# Editing a nanobody against a Companilactobacillus phosphodiesterase domain protein

The target is a diguanylate cyclase phosphodiesterase domain-containing protein from Companilactobacillus, and the sequence here may be just one domain of it. The binder is a 112-residue nanobody (VHH).

Target sequence: MSLQNIKEFSLLLHQYNIALVIDDVGTGSNTFDNIKFLLPYVDKIKLAMQNLRMENRAEEIPGYIAFWVKQAKKYCLDMVLEGVEDSNDQVLAEKFGIDLQQGYLYGKPSMV

Starting binder: EVQLVESGGGLVQAGGSLRLSCVASGIDLSDRYLAWYRQPPGNERDWVATIFDDITSYADSVKGRFTVSRDNAKNTLYLQMNSLEPEDTATYYCWDYEEDIWGQGTLVTVSS

Predicted complex (target, then binder):
């Protein structure tokens, strides 16, 4: 898809109040290199912490969030953090001011 | 042309130390999302360490023994490996997340 086609498509969607969203940024086929040219034209990105956990890369999550927060600020994107599982994830999300609408996990009372 | 070149691999006895270097040309490594991976003989590539800005993360198997760092003046990413064990034997690769570019690797062999 050419850059001009992407721009025209984004303008069309905005006429109808349809947000353009990229899921699973930075994982799978949606590597930064593959999607970076789309970022000026999208409205929202979704960060998939569960994909990192499934790959035994959970310890990369703070850097992953920090990088994509930088991109979201640069391109004025909304962010959604998916796969919030515990209070540590909530602390990270609050630290970066991330919207917790999907996969949000409030701490359940511990039997400790 | 963007290139990453790893060096510093070699044969080392268990308990020893080694420092790997990854020198970049064609890009500036400052403030980039960079990683070290390793591929043990006959196995898949495994994540080792990540650095973004001042945030570093490590795989459980290397935590406390390996340190990732960056020298912006030399445009070089480092991996300091201490207390090496035979299971650390692998080809080590540096990776630039943002360009999705890998180096050619440097072989580390840890003898018992």
């Amino acid at each position: 898809m050419s850059l001009q086609n992407i721009k025209e498509f984004s303008l069309l969607l905005h006429q109808y109040n349809i947000a353009l969203v990229i899921d699973d940024v930075g994982t799978g086929s949606n590597t930064f290199d593959n999607i970076k040219f789309l970022l000026p034209y999208v409205d929202k990105i979704k960060l998939a912490m569960q994909n990192l956990r499934m790959e035994n890369r959970a310890e990369e999550i703070p850097g992953y969030i920090a990088f994509w927060v930088k991109q979201a600020k640069k391109y004025c994107l909304d962010m959604v953090l998916e796969g919030v599982e515990d209070s540590n994830d909530q602390v990270l999300a609050e630290k970066f001011g991330i919207d917790l609408q999907q996969g949000y996990l409030y701490g359940k009372p511990s039997m400790v | 042309e963007v290139q990453l070149v790893e060096s510093g691999g070699g044969l080392v006895q268990a308990g020893g130390s080694l420092r790997l270097s990854c020198v970049a040309s064609g890009i500036d490594l400052s403030d980039r999302y960079l990683a070290w991976y390793r591929q043990p003989p006959g196995n898949e590539r495994d994540w080792v360490a990540t650095i973004f800005d001042d945030i570093t993360s490590y795989a459980d198997s290397v935590k406390g023994r390996f340190t990732v760092s960056r020298d912006n003046a030399k445009n070089t990413l480092y991996l300091q490996m201490n207390s090496l064990e035979p299971e650390d034997t692998a080809t080590y690769y540096c990776w630039d997340y943002e360009e999705d570019i890998w180096g050619q690797g440097t072989l580390v062999t840890v003898s018992s």

The site is mostly helical. It offers the aromatic side chains of target Phe32, Tyr64, Phe67 and Trp68, the small Pro62, Gly63 and Ala66, and the loop residues Gly26 and Thr31. Its charges come from acidic Asp33, Glu59 and Glu60 and basic Lys36, Arg57 and Lys70.

All structures and binding outcomes here are computed predictions, not measurements. Each step edits the running best and is compared with it. Residues are numbered sequentially along each chain, without an antibody numbering scheme.

## 1. E98N

Does E98N enhance binding to the target?

Result: No, it reduces predicted binding. Binder Glu98, in CDR3, lies against target Phe32 and Phe67. Asparagine is shorter and uncharged, and the variant has no reliable docked structure to show what goes amiss. The starting design remains the running best.

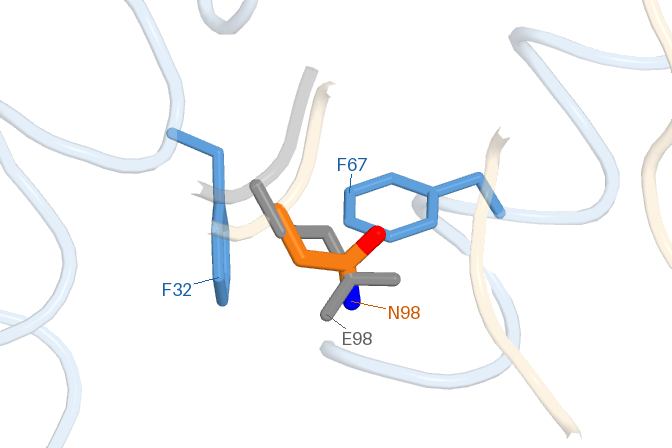
E98N beside target Phe32 and Phe67, with the old side chain gray, the new one orange and target residues blue. Here and below, any dashes link polar atoms that lie close in one sampled model; some don't hold up in repeat predictions, and the text doesn't count them.

## 2. D100N

Does D100N render the binder less effective?

Result: No, it is predicted to be more effective. In CDR3, binder Asp100 only grazes target Thr31, while Asn100 brushes both Thr31 and Asp33. Removing a negative charge near Asp33 plausibly eases the approach. Elsewhere, binder Tyr37 gains a hydrogen bond to target Arg57, binder Trp47 settles against that arginine, and binder Thr50 meets target Glu60. D100N is carried forward.

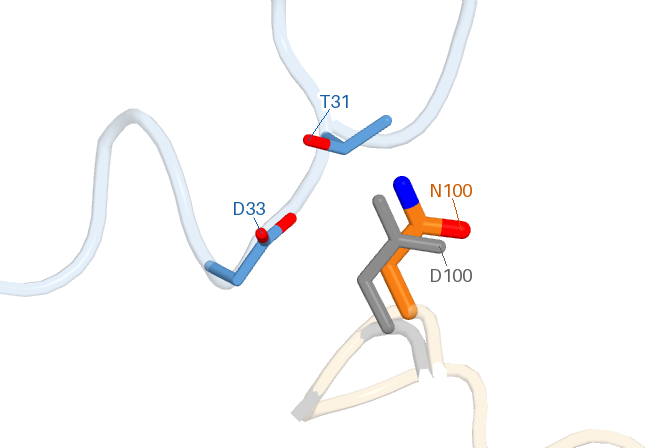
D100N near target Thr31 and Asp33.

## 3. F52I and S57G

Would F52I with S57G be a gain or a loss for binding?

Result: A large predicted loss. In CDR2, binder Phe52 rests on target Ala66 and Phe67, and binder Ser57 hydrogen-bonds to the backbone of target Glu59. The edits remove an aromatic ring and a hydroxyl together, and no dependable binding arrangement emerges. Either could be responsible, and neither is kept.

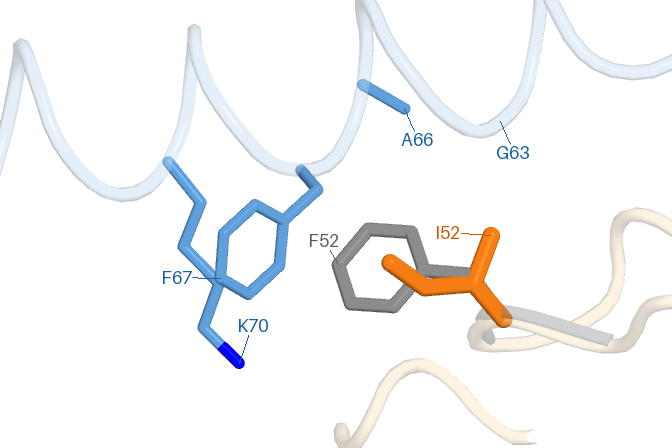
F52I, overlaid on the earlier design's pose, with target Gly63, Ala66, Phe67 and Lys70.

## 4. E98Y

Does E98Y make this a better binder?

Result: No, a far worse one in the prediction. Binder Glu98 touches target Phe32 and Phe67, and its backbone hydrogen-bonds to that of target Asp33. Tyrosine might seem a natural partner for the phenylalanines, yet the variant cannot be placed with confidence. The ring may be too bulky here, and Glu98 stays.

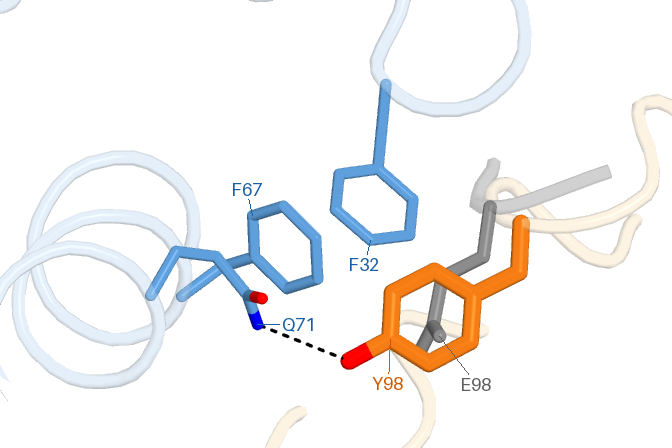
E98Y with target Phe32, Phe67 and Gln71.

## 5. S57N and E99H

Is S57N with E99H likely to harm binding?

Result: Yes, it is predicted to be very harmful. Binder Ser57 lies against target Glu59 and bonds to its backbone, while binder Glu99, in CDR3, only skims target Asp33. The pair enlarges the first residue and takes the negative charge from the second. The resulting complex is too uncertain to interpret or to assign blame, and both edits are dropped.

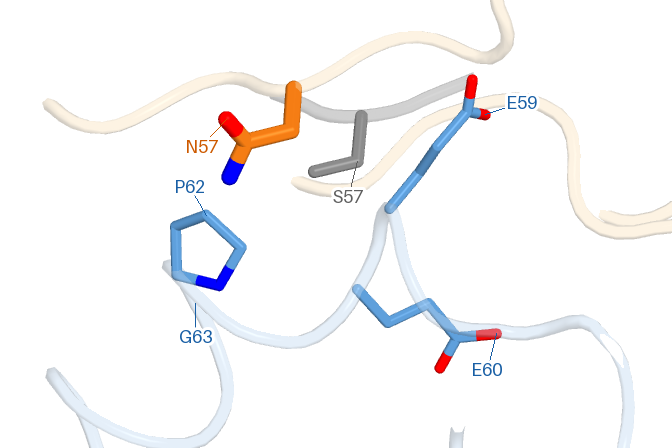
S57N with target Glu59, Glu60, Pro62 and Gly63.

## 6. I55D

I55D: keep or toss, binding-wise?

Result: Toss; predicted binding worsens sharply. Binder Ile55, in CDR2, covers target Pro62 and Gly63, a patch with no charged side chain. Aspartate would probably have to shed water there with little in return. The variant has no convincing docked position.

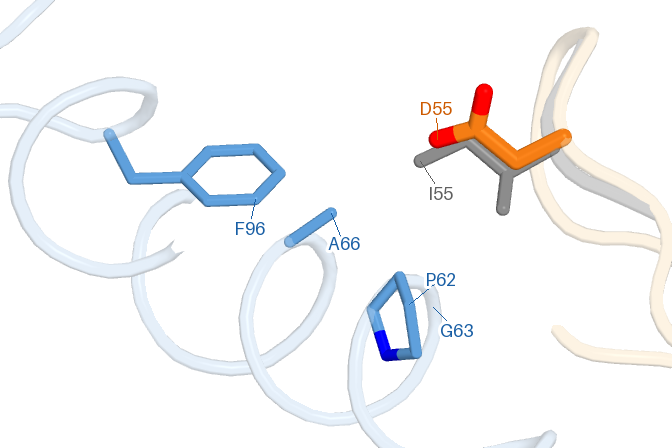
I55D, superimposed on the earlier pose, near target Pro62, Gly63 and Ala66.

## 7. T50V

Does T50V strengthen binding?

Result: No, it greatly reduces predicted binding. Binder Thr50, in CDR2, sits against target Glu60 and hydrogen-bonds to it. Valine has nearly the same shape but a methyl in place of the hydroxyl, and the variant finds no reliable fit. That points to the hydrogen bond as important, so Thr50 stays.

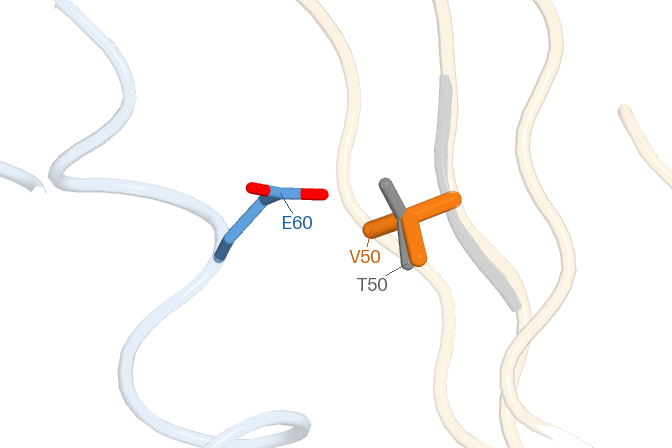
T50V, placed on the earlier pose, beside target Glu60.

## 8. F52Y

Does F52Y leave the binder less effective?

Result: No, more effective by prediction. Binder Tyr52 keeps the phenylalanine's contacts with target Ala66 and Phe67 and also reaches Gly63. Meanwhile, binder Tyr33 loses touch with Gly63, and binder Ser57 loses its bond to the target Glu59 backbone. The new hydroxyl has no evident hydrogen-bond partner, so the benefit may come from how the ring sits. F52Y joins the running best.

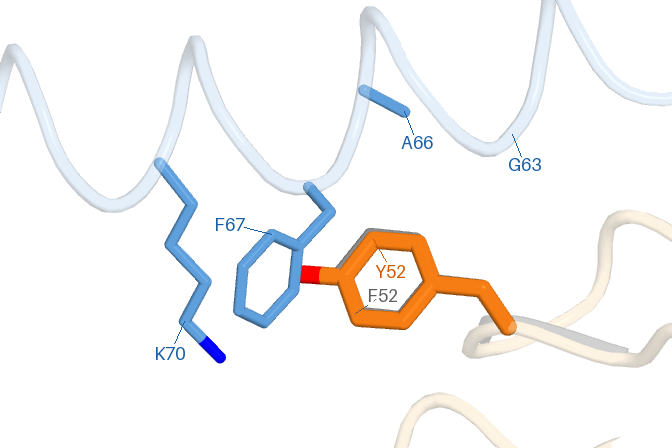
F52Y with target Gly63, Ala66, Phe67 and Lys70.

## 9. Y33F

Would Y33F be a gain or a loss?

Result: Neither; predicted binding is about the same. Binder Tyr33, in CDR1, hydrogen-bonds to target Glu60 and leans on Tyr64 and Phe67. Phenylalanine keeps only the aromatic contacts.

Elsewhere, binder Tyr97 gains contact with target Thr31 and Tyr64 and a bond to the Phe32 backbone, and binder Asp60 no longer crowds the like-charged target Glu59. These shifts may offset the lost bond. The running best keeps Tyr33.

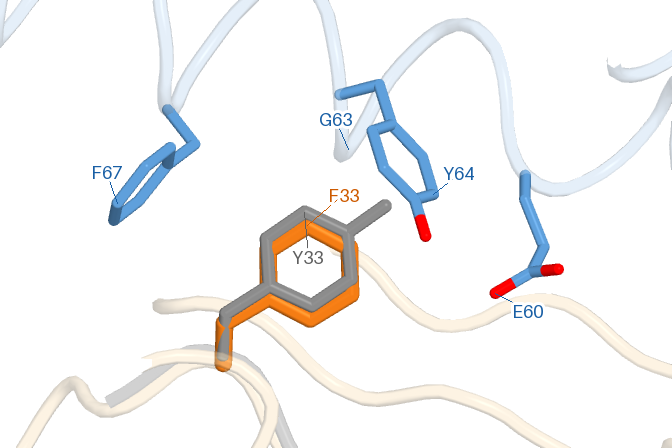
Y33F with target Glu60, Gly63, Tyr64 and Phe67.

## 10. Y52R

Does Y52R make for a better binder?

Result: No, it is expected to be much worse. Binder Tyr52 spreads across target Gly63, Ala66 and Phe67, whereas the arginine variant yields no trustworthy complex. A flexible, charged side chain probably suits this nonpolar surface poorly, especially with target Lys70 nearby. Tyr52 stays.

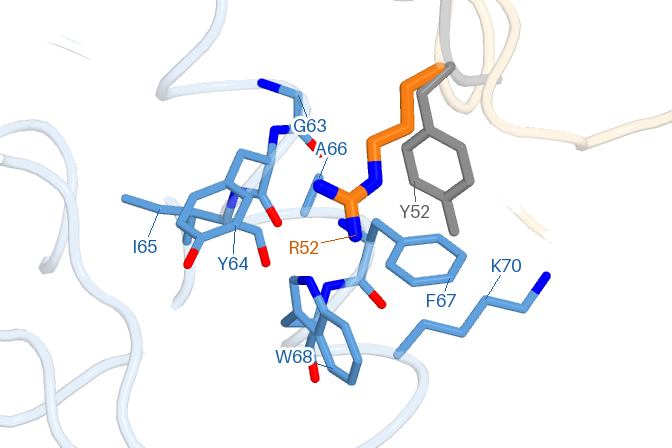
Y52R, overlaid on the earlier pose, with target residues including Gly63, Ala66, Phe67 and Lys70.

## 11. E98D

Is E98D likely to be harmful?

Result: Yes, severely so in the prediction. Aspartate keeps the charge of binder Glu98 but loses a methylene, and the variant's placement becomes unreliable. One reading is that glutamate can lay its carbon chain against target Phe32 and Phe67 while holding its charge clear, which aspartate is too short to do. The edit is discarded.

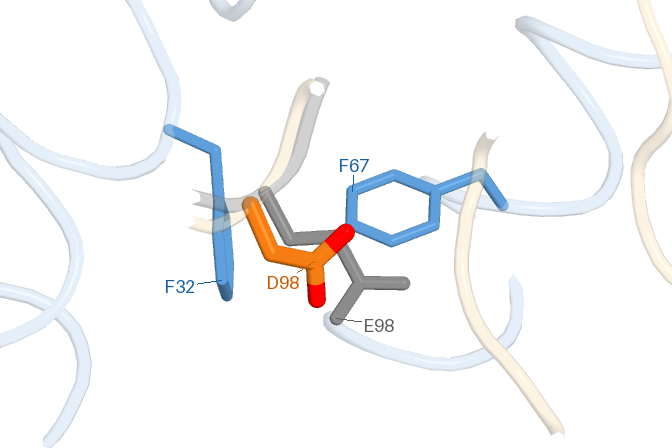
E98D, superimposed on the earlier pose, beside target Phe32 and Phe67.

## 12. Y33L

Y33L: keep it or toss it?

Result: Keep; predicted binding improves. Like phenylalanine, binder Leu33 gives up the hydrogen bond to target Glu60 and stays against Tyr64 and Phe67. This time, binder Asp31 gains a salt bridge with target Lys70, and binder Ser57 comes against Glu60. Since phenylalanine brings no improvement, leucine's smaller size is a likely factor, perhaps letting the neighboring residues settle closer.

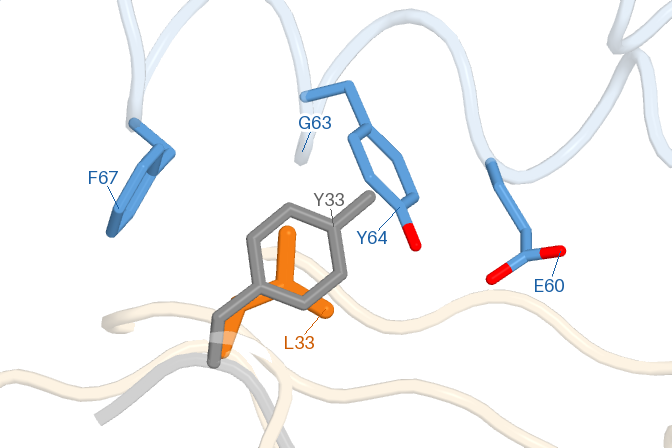
Y33L with target Glu60, Gly63, Tyr64 and Phe67.

## 13. Y97F

Does Y97F enhance binding?

Result: No, predicted binding falls. Binder Tyr97, in CDR3, nestles among target Thr31, Phe32, Tyr64 and Phe67, and hydrogen-bonds to Trp68 and the backbones of Gly26 and Phe32. Phenylalanine keeps most of the packing but none of those bonds.

Binder Glu98 gains a backbone bond to target Asp33, but other contacts slip, including binder Leu33 with target Phe67 and binder Tyr37 with target Arg57. The hydroxyl appears to anchor the ring, and Tyr97 is retained.

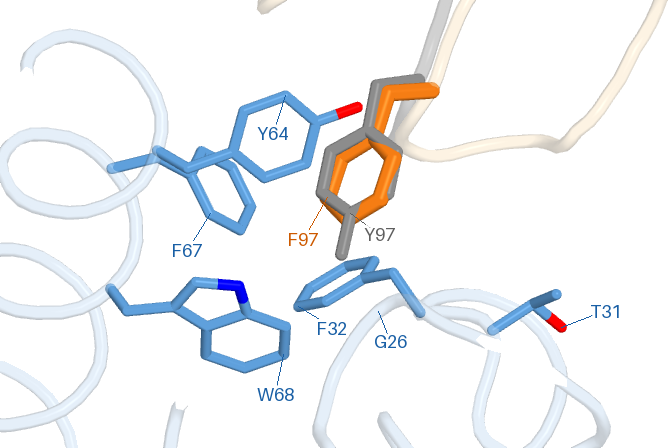
Y97F among target Gly26, Thr31, Phe32, Tyr64, Phe67 and Trp68.

## 14. T50P

Does T50P render the binder less effective?

Result: Yes, it is predicted to be far less effective, with no credible docked arrangement. Like valine, proline cannot reproduce the hydrogen bond from binder Thr50 to target Glu60, and it may also distort the backbone. Both replacements suggest that the hydroxyl matters, and Thr50 stays.

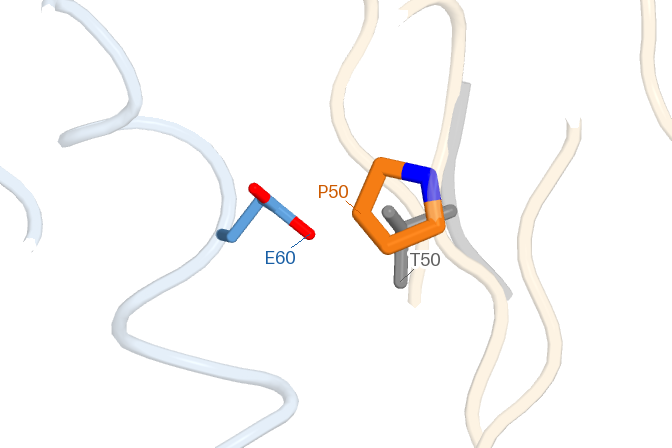
T50P, placed on the earlier pose, beside target Glu60.

## 15. E98N and E99D

Would E98N with E99D be a gain or a loss?

Result: A predicted gain. Binder Glu98 at this point touches only target Phe32, whereas Asn98 meets both Phe32 and Phe67. Binder Asp99 preserves the glutamate's salt bridge with target Lys36, although it sits close to the like-charged target Asp33.

E98N alone fares worse in step 1, so its effect seems to depend on E99D, on the edits adopted since, or on both. Neither edit can take the credit alone, and both are carried forward.

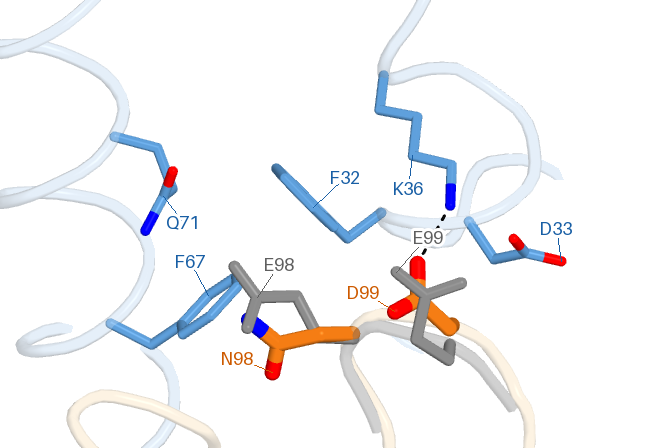
E98N and E99D with target Phe32, Asp33, Lys36, Phe67 and Gln71.

## 16. N98D

Does N98D make this a better binder?

Result: No, a much worse one by prediction. Aspartate is almost the same shape as binder Asn98, which rests on target Phe32 and Phe67, yet the variant cannot be docked with confidence. As in step 11, a charge held on a short side chain seems unwelcome beside these rings. Asn98 stays.

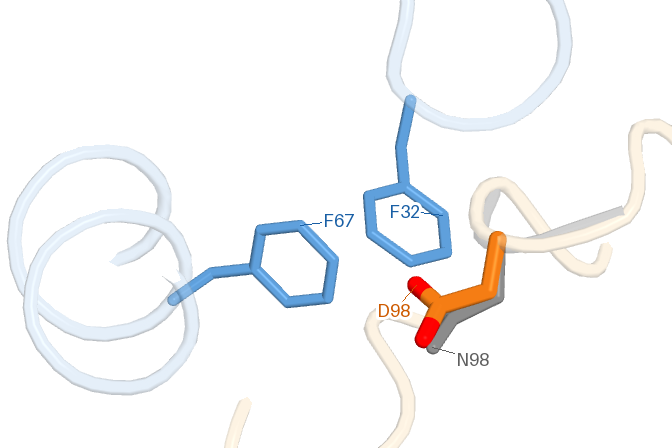
N98D, overlaid on the earlier pose, beside target Phe32 and Phe67.

## 17. S57N

Is S57N on its own likely to harm binding?

Result: Yes, it is expected to be harmful. Binder Asn57 keeps the serine's contacts with target Glu59 and Glu60 and even adds a hydrogen bond to the Glu59 backbone. The contacts do not explain the decline, but they show that an extra hydrogen bond need not help. Ser57 is retained.

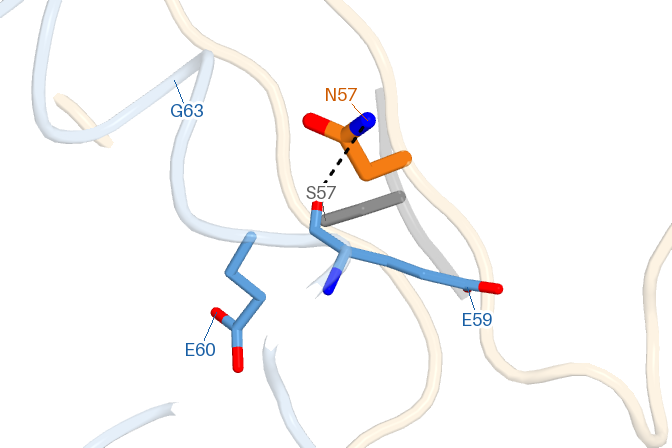
S57N with target Glu59, Glu60 and Gly63.

## 18. S57I

S57I: keep or toss?

Result: Toss; predicted binding drops steeply. Binder Ile57 touches target Glu60 and Pro62, where serine touches Glu59 and Glu60. The framework shifts too: binder Tyr37 and Trp47 leave target Arg57 and make new contacts with Glu60 and Glu59, respectively, while the backbone of binder Asp60 bonds to Glu59. Binder Asp31 also stops packing against target Lys70. Together with the asparagine result, this suggests that larger side chains fit poorly here.

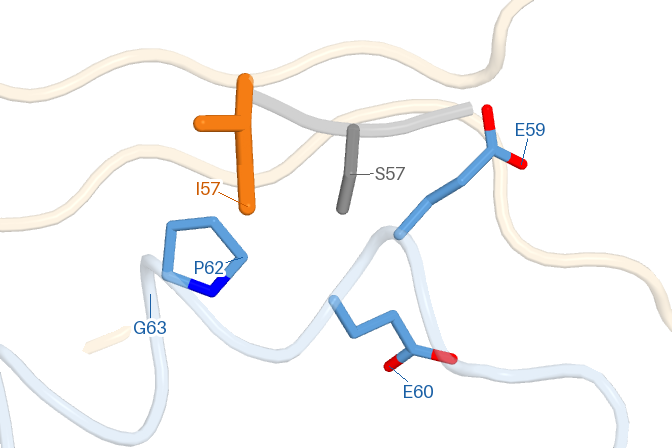
S57I with target Glu59, Glu60, Pro62 and Gly63.

## The final design

The best design overall comes from step 15 and carries Y33L, F52Y, E98N, E99D and D100N. It is predicted to bind far better than the starting nanobody, with a confidently modelled interface.

Final binder: EVQLVESGGGLVQAGGSLRLSCVASGIDLSDRLLAWYRQPPGNERDWVATIYDDITSYADSVKGRFTVSRDNAKNTLYLQMNSLEPEDTATYYCWDYNDNIWGQGTLVTVSS

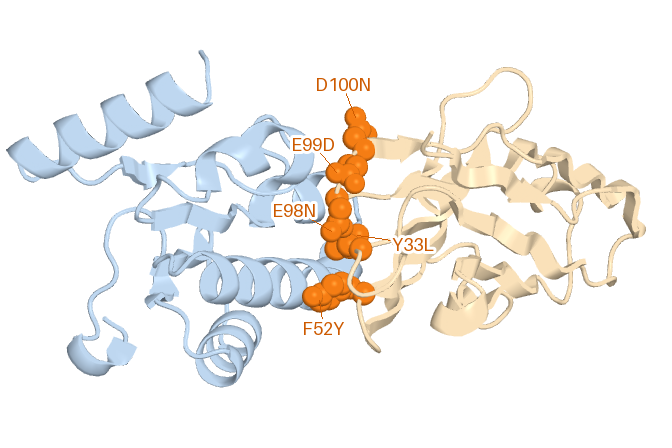
The final complex, with the target pale blue, the binder pale orange and side chains that differ from the start as orange spheres.

## What this target wants

The predictions favor close packing around target Phe67, which binder positions 33, 52, 97 and 98 all touch. Leucine does best of the residues tried at 33, and tyrosine at 52. Position 97 favors tyrosine, whose hydroxyl can bond within the pocket formed by target Gly26, Phe32 and Trp68. Nonpolar binder Ile55 covers target Pro62 and Gly63.

Around target Glu59 and Glu60, the predictions favor small hydroxyl-bearing residues: binder Thr50 for its hydrogen bond, and Ser57 apparently for its size. In CDR3, they favor Asn98 paired with Asp99, and neutral Asn100 beside target Asp33.

The modelled interface also has salt bridges from binder Asp31, Lys63 and Asp99 to target Lys70, Glu59 and Lys36, respectively. Framework Tyr37 and Trp47 meet target Arg57, with Trp47 also bonding to Glu60. None of these contacts is tested by an isolated edit.

The predictions argue against arginine at binder position 52, aspartate at 55 or 98, tyrosine at 98, larger side chains at 57, and removing the hydroxyl at 50 or 97.